Researcher: The target is small ribosomal subunit protein uS17 from Chloroflexota, and the binder is an antibody Fv, numbered sequentially along each chain.

Target: MTNKRRRLVGIVVKQSGEKTVSVKVTRTTKHRLYRKVLRVSEHYLVHDENNDVNIGDEVVIVESRPISKLKRWCVENVSRASSVQKTATLEDSED

Starting design: VH: EVQLQESGPSLVKPSQTLSLTCSVTGDSSSILMLSWIRKFPGNKLEYMGYIEYDGDTDYHPSLKSRISITRDTSKNQYYLQLNSVTTEDTATYYCASSSISVWGAGTTVTVSS VL: DIVLTQSPATLSVTPGDSVSLSCRASQSIYRPLHWYQQKSHESPRLLIKYASRRLSGIPSRFSGSGSGTDFTLSINSVETEDFGMYFCQQGKDLLATFGGGTKLEIK

Predicted structure:
Amino acid sequence: MTNKRRRLVGIVVKQSGEKTVSVKVTRTTKHRLYRKVLRVSEHYLVHDENNDVNIGDEVVIVESRPISKLKRWCVENVSRASSVQKTATLEDSED
Amino acid sequence: EVQLQESGPSLVKPSQTLSLTCSVTGDSSSILMLSWIRKFPGNKLEYMGYIEYDGDTDYHPSLKSRISITRDTSKNQYYLQLNSVTTEDTATYYCASSSISVWGAGTTVTVSS
Amino acid sequence: DIVLTQSPATLSVTPGDSVSLSCRASQSIYRPLHWYQQKSHESPRLLIKYASRRLSGIPSRFSGSGSGTDFTLSINSVETEDFGMYFCQQGKDLLATFGGGTKLEIK
Repeated sequence: MTNKRRRLVGIVVKQSGEKTVSVKVTRTTKHRLYRKVLRVSEHYLVHDENNDVNIGDEVVIVESRPISKLKRWCVENVSRASSVQKTATLEDSED
Repeated sequence: EVQLQESGPSLVKPSQTLSLTCSVTGDSSSILMLSWIRKFPGNKLEYMGYIEYDGDTDYHPSLKSRISITRDTSKNQYYLQLNSVTTEDTATYYCASSSISVWGAGTTVTVSS
Repeated sequence: DIVLTQSPATLSVTPGDSVSLSCRASQSIYRPLHWYQQKSHESPRLLIKYASRRLSGIPSRFSGSGSGTDFTLSINSVETEDFGMYFCQQGKDLLATFGGGTKLEIK
């Protein structure tokens, strides 16, 4: 399958359902006319099939078919854990 | 890979401001947010608040009127300021990573005249 | 605000006993309920995340279960190094809450 799906990086800020998290995506923009750096944040409802992300994790979310009316994104991976236990968060993986 | 250490005074008088520093060593770029937590005598924990990598903060409702969490990214330091302390603020203060998985060693602060 | 109620407050046991610690939330937090251990003279240590996911390096005698409002930490065959405080923490949002703790002590 060779789909090119849109991906965003954000921080998990809330558990919104059994397999649903809210992810804050912050972008920095520069206002040319005023020479100000602006931060713009948006929140996305994201499906976490495995329930394995923590609040505060940096995650990559990928655009998907709507899982529900409001949920069009899935967690693809945890790109940066909010702790030093990057390899210790999956008890049933390797060890 | 990341170590956290709290520092500051061990004794503060009532009505004064408690100021603590959390110093981060090791892979400081992995800290996405920093939390402050305190443990009272009697072994009760209270989550005080956090600061995110983009500077956003939020605080326990009971502390909002007198707490401030700030940072200096150039020094890899985070700061807790608690104004107008009373003896009920006597506790061991910890900083912790955002998933609250890495904790500092803690620093005990006594508020007394 | 979400209130976490831990019971019992103190649990006195002999090494080798098996125990269960309870944490109840005032409203549903789904699954992000985390368990910490704090031994004497140490900082808290994360044991279990998401109600049941044991961290690497945590002994298999520790296990967690539950969802929604009722959560349990189980320790099969308590060892002498297990005595200390145990706390639950809700991770439903960034502003966390801790339970009141359960002290596990030697009988």

Where is the site?

Modeller: It spans the target's V12 to E18 stretch, basic residues K24, R39 and R80, the region around I55, and the C-terminal tail. All structures and outcomes here are computed, so every effect on binding is a prediction.

Researcher: Heavy S101 and light L55 only graze target V84 and A88, respectively. Does heavy S101L + light L55F undermine what the starting design does well?

Modeller: No, it keeps pace in predicted binding. The pose shifts, with the leucine against target S82 through Q85 and the phenylalanine against Q85. The added contact brings no clear gain, so the start remains the current lead.

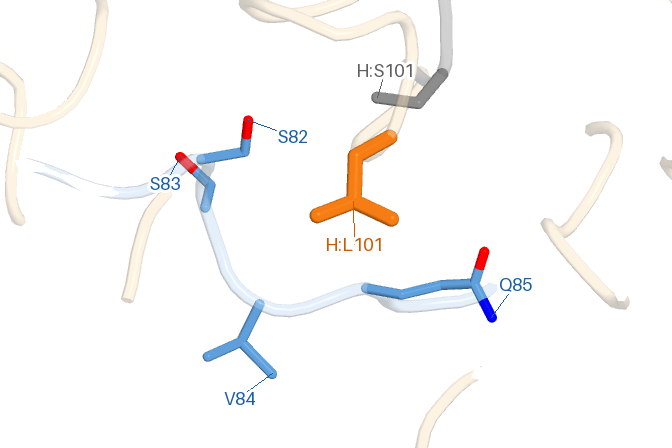
Heavy S101L beside target S82 to Q85, with the old side chain gray, the new one orange and target residues blue. Throughout, dashed lines are the polar contacts of just the one model drawn; the text counts only contacts that most of the models share.

Researcher: Heavy Y53 rests on target I11, heavy D54 forms salt bridges with K24 and R39, and heavy S98 brushes S82. Is heavy Y53V + D54N + S98Q stronger, weaker or unchanged?

Modeller: Much stronger, as predicted, and it becomes the current lead. V53 has no steady contact, N54 gives up the salt bridges but keeps a backbone hydrogen bond and packing with R39, and Q98 lies against S82. The pose shifts, bringing light K49 and R53 onto target T87 and light R54 into backbone pairing with A88. Engaging the tail may help, but no single swap can take the credit.

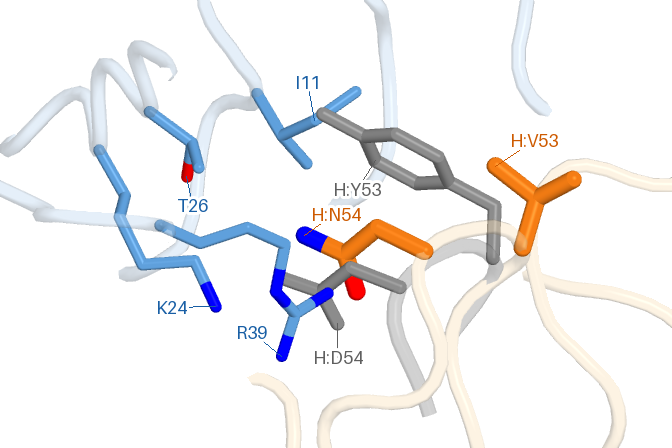
Heavy D54N and Y53V with target I11, K24, T26 and R39.

Researcher: Light G91 just reaches target I55. Where does light G91I stand against the current lead?

Modeller: Far behind in the predictions, with no reliable pose. A branched side chain may not fit here, or the loop may need glycine's backbone freedom.

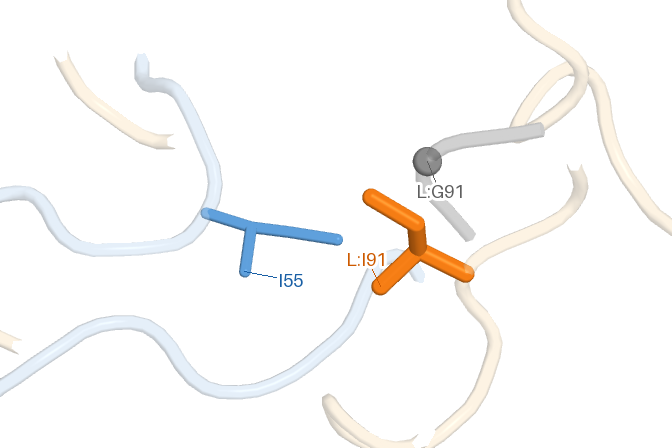
Light G91I near target I55.

Researcher: Light L94 pairs backbones with target V13 and nestles against V13 and I55. Does light L94G undermine that?

Modeller: Yes, predicted binding falls sharply, and the complex has no settled arrangement. Glycine can still make backbone hydrogen bonds, but it probably leaves that hydrophobic patch uncovered and loosens the loop.

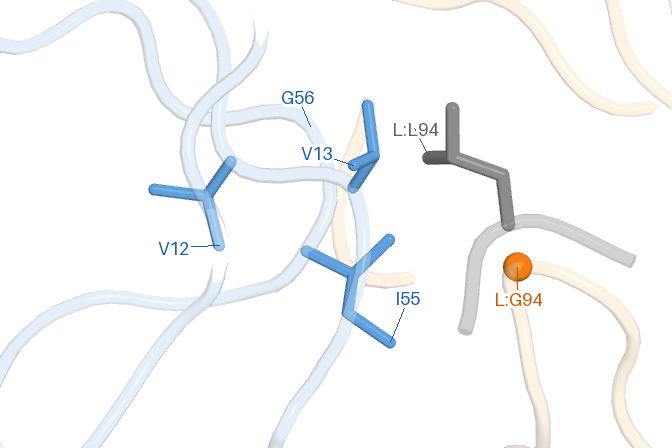
Light L94G with target V12, V13, I55 and G56.

Researcher: Heavy N54 holds target R39, light R54 pairs with A88, and light L55 leans on Q85. Stronger, weaker or no change for heavy N54D + light R54L + light L55M?

Modeller: Much weaker, by prediction. The aspartate bridges to K24 but loses R39. Light L54 makes no lasting contact, M55 only skims V84 and T87, and light K49 leaves T87. A salt bridge seems poor compensation for losing both R39 and the grip on the tail.

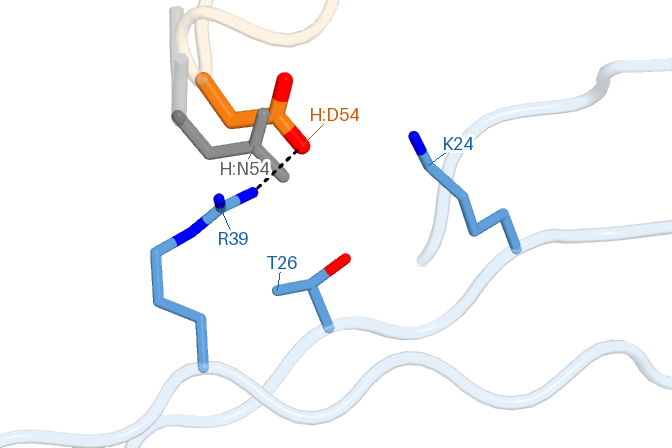
Heavy N54D with target K24, T26 and R39.

Researcher: Back to light L94, on target V13 and I55. How does light L94F compare?

Modeller: It is predicted to trail badly, without a dependable pose. With glycine also losing, this spot seems to need leucine's size and shape, since hydrophobicity alone is not enough.

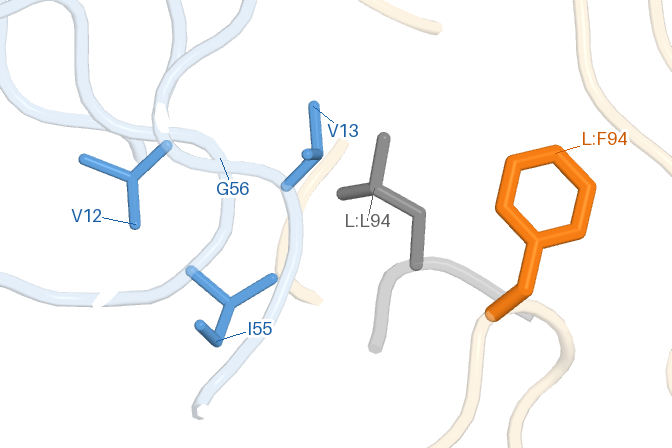
Light L94F laid onto the earlier design's pose, with target V12, V13, I55 and G56.

Researcher: Light K49, in the framework, touches target T87, light S52 grazes D95, and light K92 pairs backbones with Q15. Does light K49Y + S52Y + K92N set the design back?

Modeller: Yes, expected binding weakens. N92 keeps the backbone pairing, Y52 finds no steady partner, and Y49 meets V84, Q85 and A88. However, light R53, R54 and L55 lose their tail contacts, perhaps because the added bulk displaces the tail.

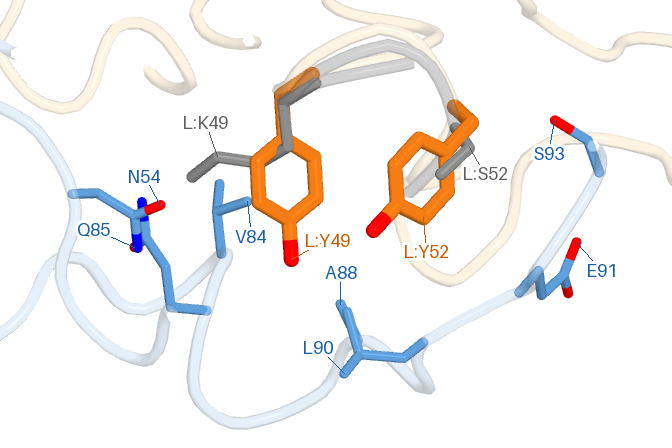
Light K49Y and S52Y with target residues including N54, V84, Q85 and A88.

Researcher: Light Y30 lies along target Q15 to E18, and light L94 covers V13 and I55. Which way does light Y30M + L94F go?

Modeller: Toward much weaker predicted binding, with no trustworthy pose. L94F does that alone, so this says little about methionine.

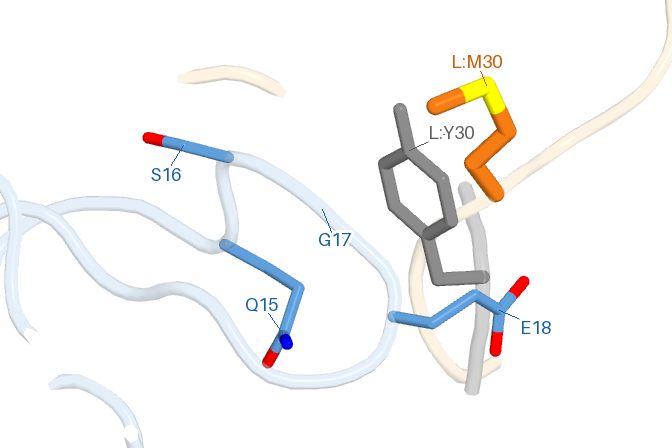
Light Y30M laid onto the earlier design's pose, with target Q15 to E18.

Researcher: Heavy N54 contacts target R39, and heavy Q98 sits on S82. Where does heavy N54D + Q98T stand?

Modeller: Behind the current lead, as modelled. D54 bridges to K24 and hydrogen-bonds to T26 in place of R39, while T98 touches G56 and S82. The light chain loses contacts with T87 and A88, which may explain the drop, though either swap could be responsible.

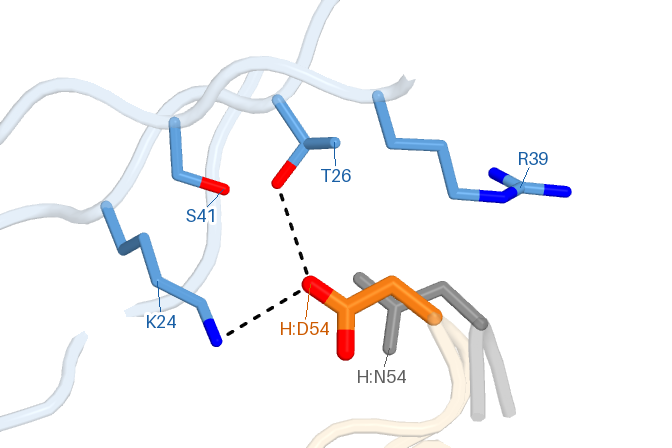
Heavy N54D with target K24, T26, R39 and S41.

Researcher: Light D93 rests against target K14. Does light D93E undermine anything?

Modeller: Overall, predicted binding keeps pace, and the current lead stays. Glutamate still rests on K14, and light K92 adds packing on Q15, while light K49 and R53 leave T87. The longer acid seems tolerated without being useful.

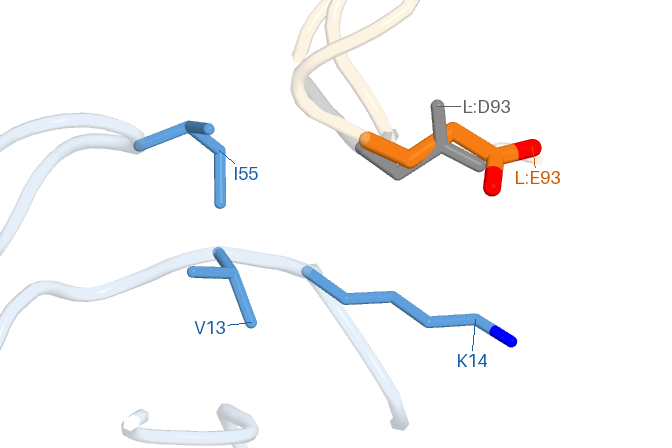
Light D93E with target V13, K14 and I55.

Researcher: Heavy V102 sits against target V84, and light R31 brushes N51. Is heavy V102W + light R31N stronger, weaker or the same?

Modeller: Far weaker in the model, which finds no convincing pose. Tryptophan may crowd V84, but its effect cannot be separated from losing the arginine.

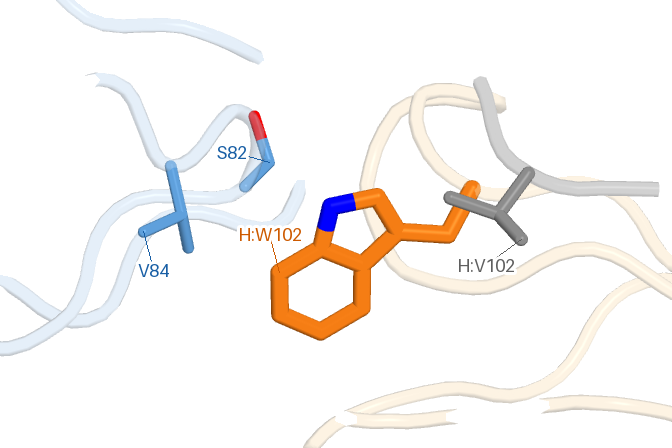
Heavy V102W with target S82 and V84.

Researcher: Heavy Q98 touches target S82, and light Y30 covers Q15 to E18. Where does heavy Q98S + light Y30N land?

Modeller: Far behind, by prediction, with the pose unresolved. The starting design docks with serine at heavy 98, so suspicion falls more on losing the tyrosine's broad ring.

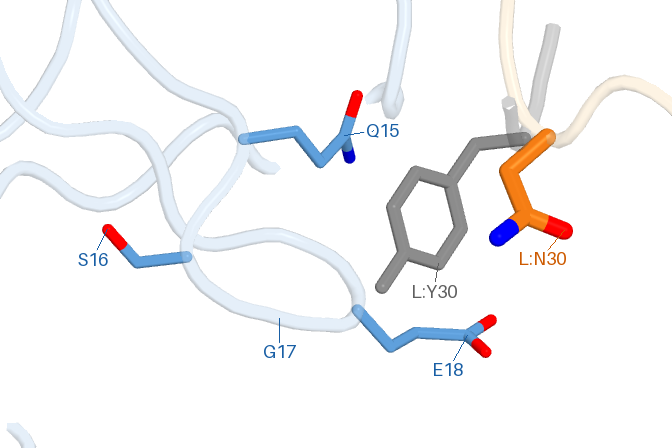
Light Y30N with target Q15 to E18.

Researcher: With light Y30 along that same stretch and light G91 just reaching target I55, does light Y30D + G91E undermine the fit?

Modeller: Yes, severely in the predictions, and no clear pose emerges. Aspartate could repel target E18, and glutamate adds bulk and charge near I55. Either might be enough.

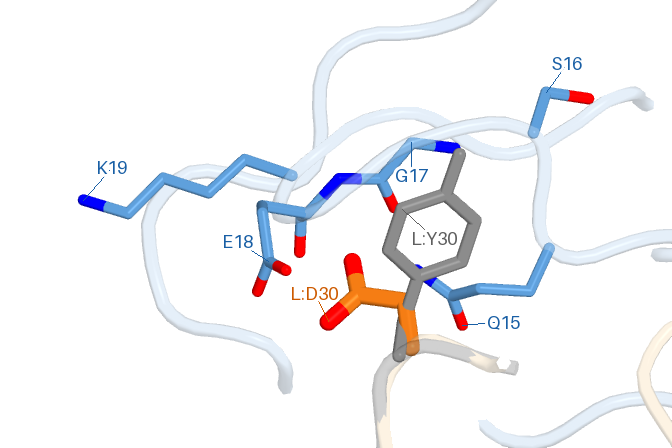
Light Y30D laid onto the earlier design's pose, with target Q15 to K19.

Researcher: Heavy V53 has no steady partner. Stronger, weaker or no change for heavy V53R?

Modeller: Stronger in predicted binding, so it becomes the current lead. The contacts do not explain why: the arginine sits near target R80, a like charge, and heavy Q98 stops packing on S82.

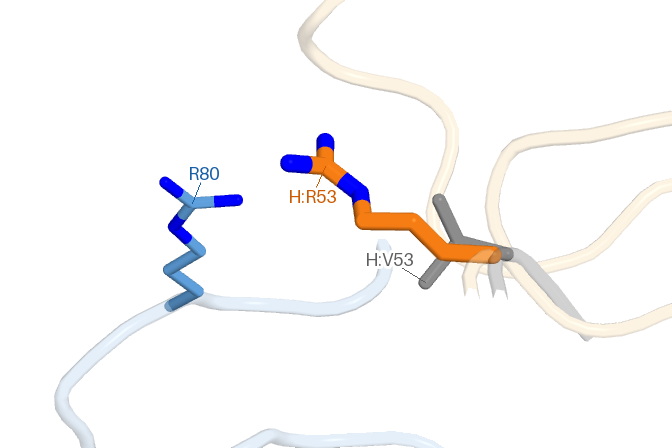
Heavy V53R near target R80.

Researcher: Heavy L32 lies on target R80 and S82, heavy N54 hydrogen-bonds to R39, and light P32 touches Q15. Where does heavy L32N + heavy N54D + light P32S stand?

Modeller: Behind, as computed. In a shifted pose, heavy N32 reaches I11 and G56's backbone, D54 adds a K24 salt bridge while keeping R39, and light S32 hydrogen-bonds to Q15. But heavy S99 loses its hydrogen bond to S82, and light R31 and R53 leave N51 and T87. The new polar contacts apparently fail to repay those losses.

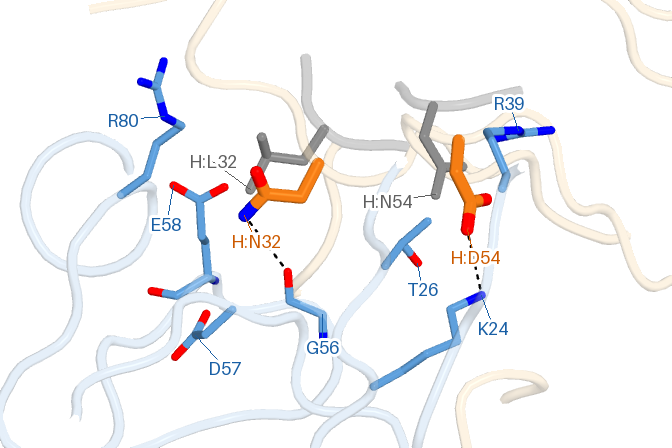
Heavy L32N and N54D with target residues including K24, R39, G56 and R80.

Researcher: Heavy E52 forms a salt bridge with target K24, and light D93 rests on K14. Does heavy E52L + light D93T undermine the current lead?

Modeller: No, it builds on it in predicted binding and takes over. L52 has no steady contact, T93 stays on K14, and heavy Q98 gains hydrogen bonds involving the backbone at S83 and V84. Those bonds may help, as may having fewer charges to strip of water, but the swaps cannot be judged separately.

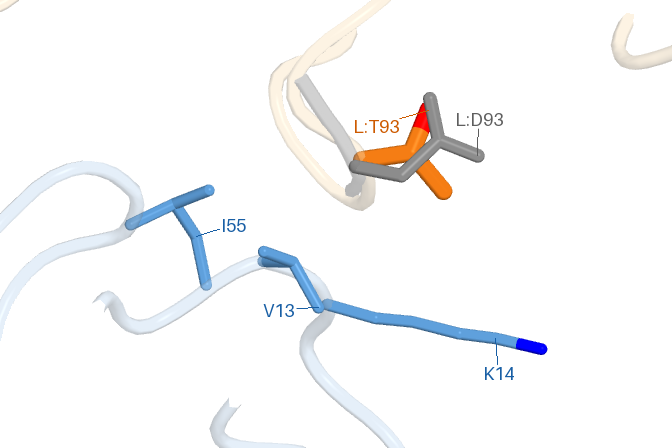
Light D93T with target V13, K14 and I55.

Researcher: Heavy L32 packs against target R80, heavy R53 is near it, and heavy Q98 bonds to S83 and V84. Is heavy L32A + R53Y + Q98S stronger, weaker or unchanged?

Modeller: Weaker, the predictions say. The pose shifts: A32 still touches R80, and Y53 meets I11 and hydrogen-bonds to E58. But S98 lets go of the target, and heavy N54 and S99 lose their bonds to R39 and S82. Those losses probably outweigh the tyrosine's gains.

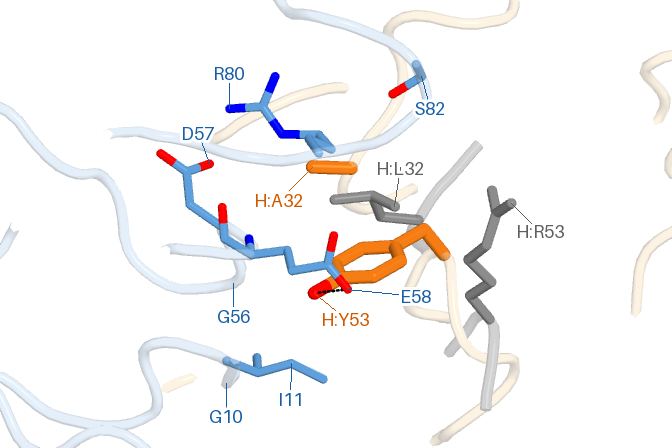
Heavy L32A and R53Y with target residues including I11, E58, R80 and S82.

Researcher: Which design is best overall?

Modeller: The one carrying heavy E52L + Y53R + D54N + S98Q and light D93T. It is predicted to bind far better than the start, with a confidently modelled interface.

Final design: VH: EVQLQESGPSLVKPSQTLSLTCSVTGDSSSILMLSWIRKFPGNKLEYMGYILRNGDTDYHPSLKSRISITRDTSKNQYYLQLNSVTTEDTATYYCASQSISVWGAGTTVTVSS VL: DIVLTQSPATLSVTPGDSVSLSCRASQSIYRPLHWYQQKSHESPRLLIKYASRRLSGIPSRFSGSGSGTDFTLSINSVETEDFGMYFCQQGKTLLATFGGGTKLEIK

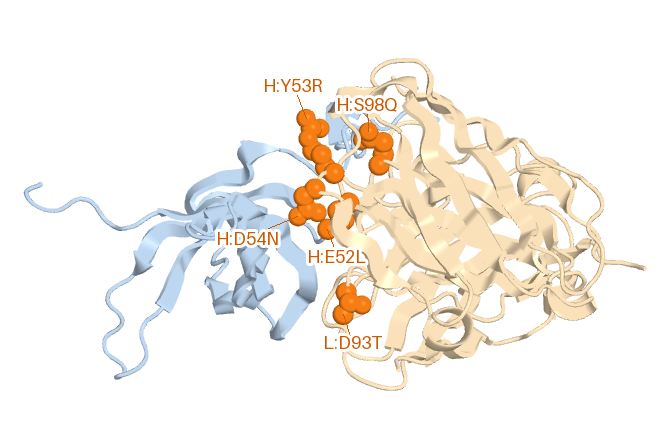
The final complex, with the target pale blue, the binder pale orange and side chains that differ from the start as orange spheres.

Researcher: What does this target want from a binder?

Modeller: The predictions favor leucine at light 94 against target V13 and I55, glycine at light 91, and backbone pairing from light 92 and 94 to Q15 and V13. Tyrosine at light 30 probably suits Q15 to E18, though it is never swapped alone.

They also favor holding the tail, through polar heavy Q98 and S99 at S82 to V84 and light K49, R54, S56 and S60 farther along. Heavy L32 covers R80, and arginine beats valine at heavy 53 for unclear reasons.

Heavy D56 keeps its salt bridges to K24 and R39, but the best design has uncharged residues at heavy 52 and 54, and every variant restoring heavy D54 loses, always alongside other swaps. The predictions argue against resizing light 91 or 94, and against adding bulk or salt bridges at the cost of the tail contacts.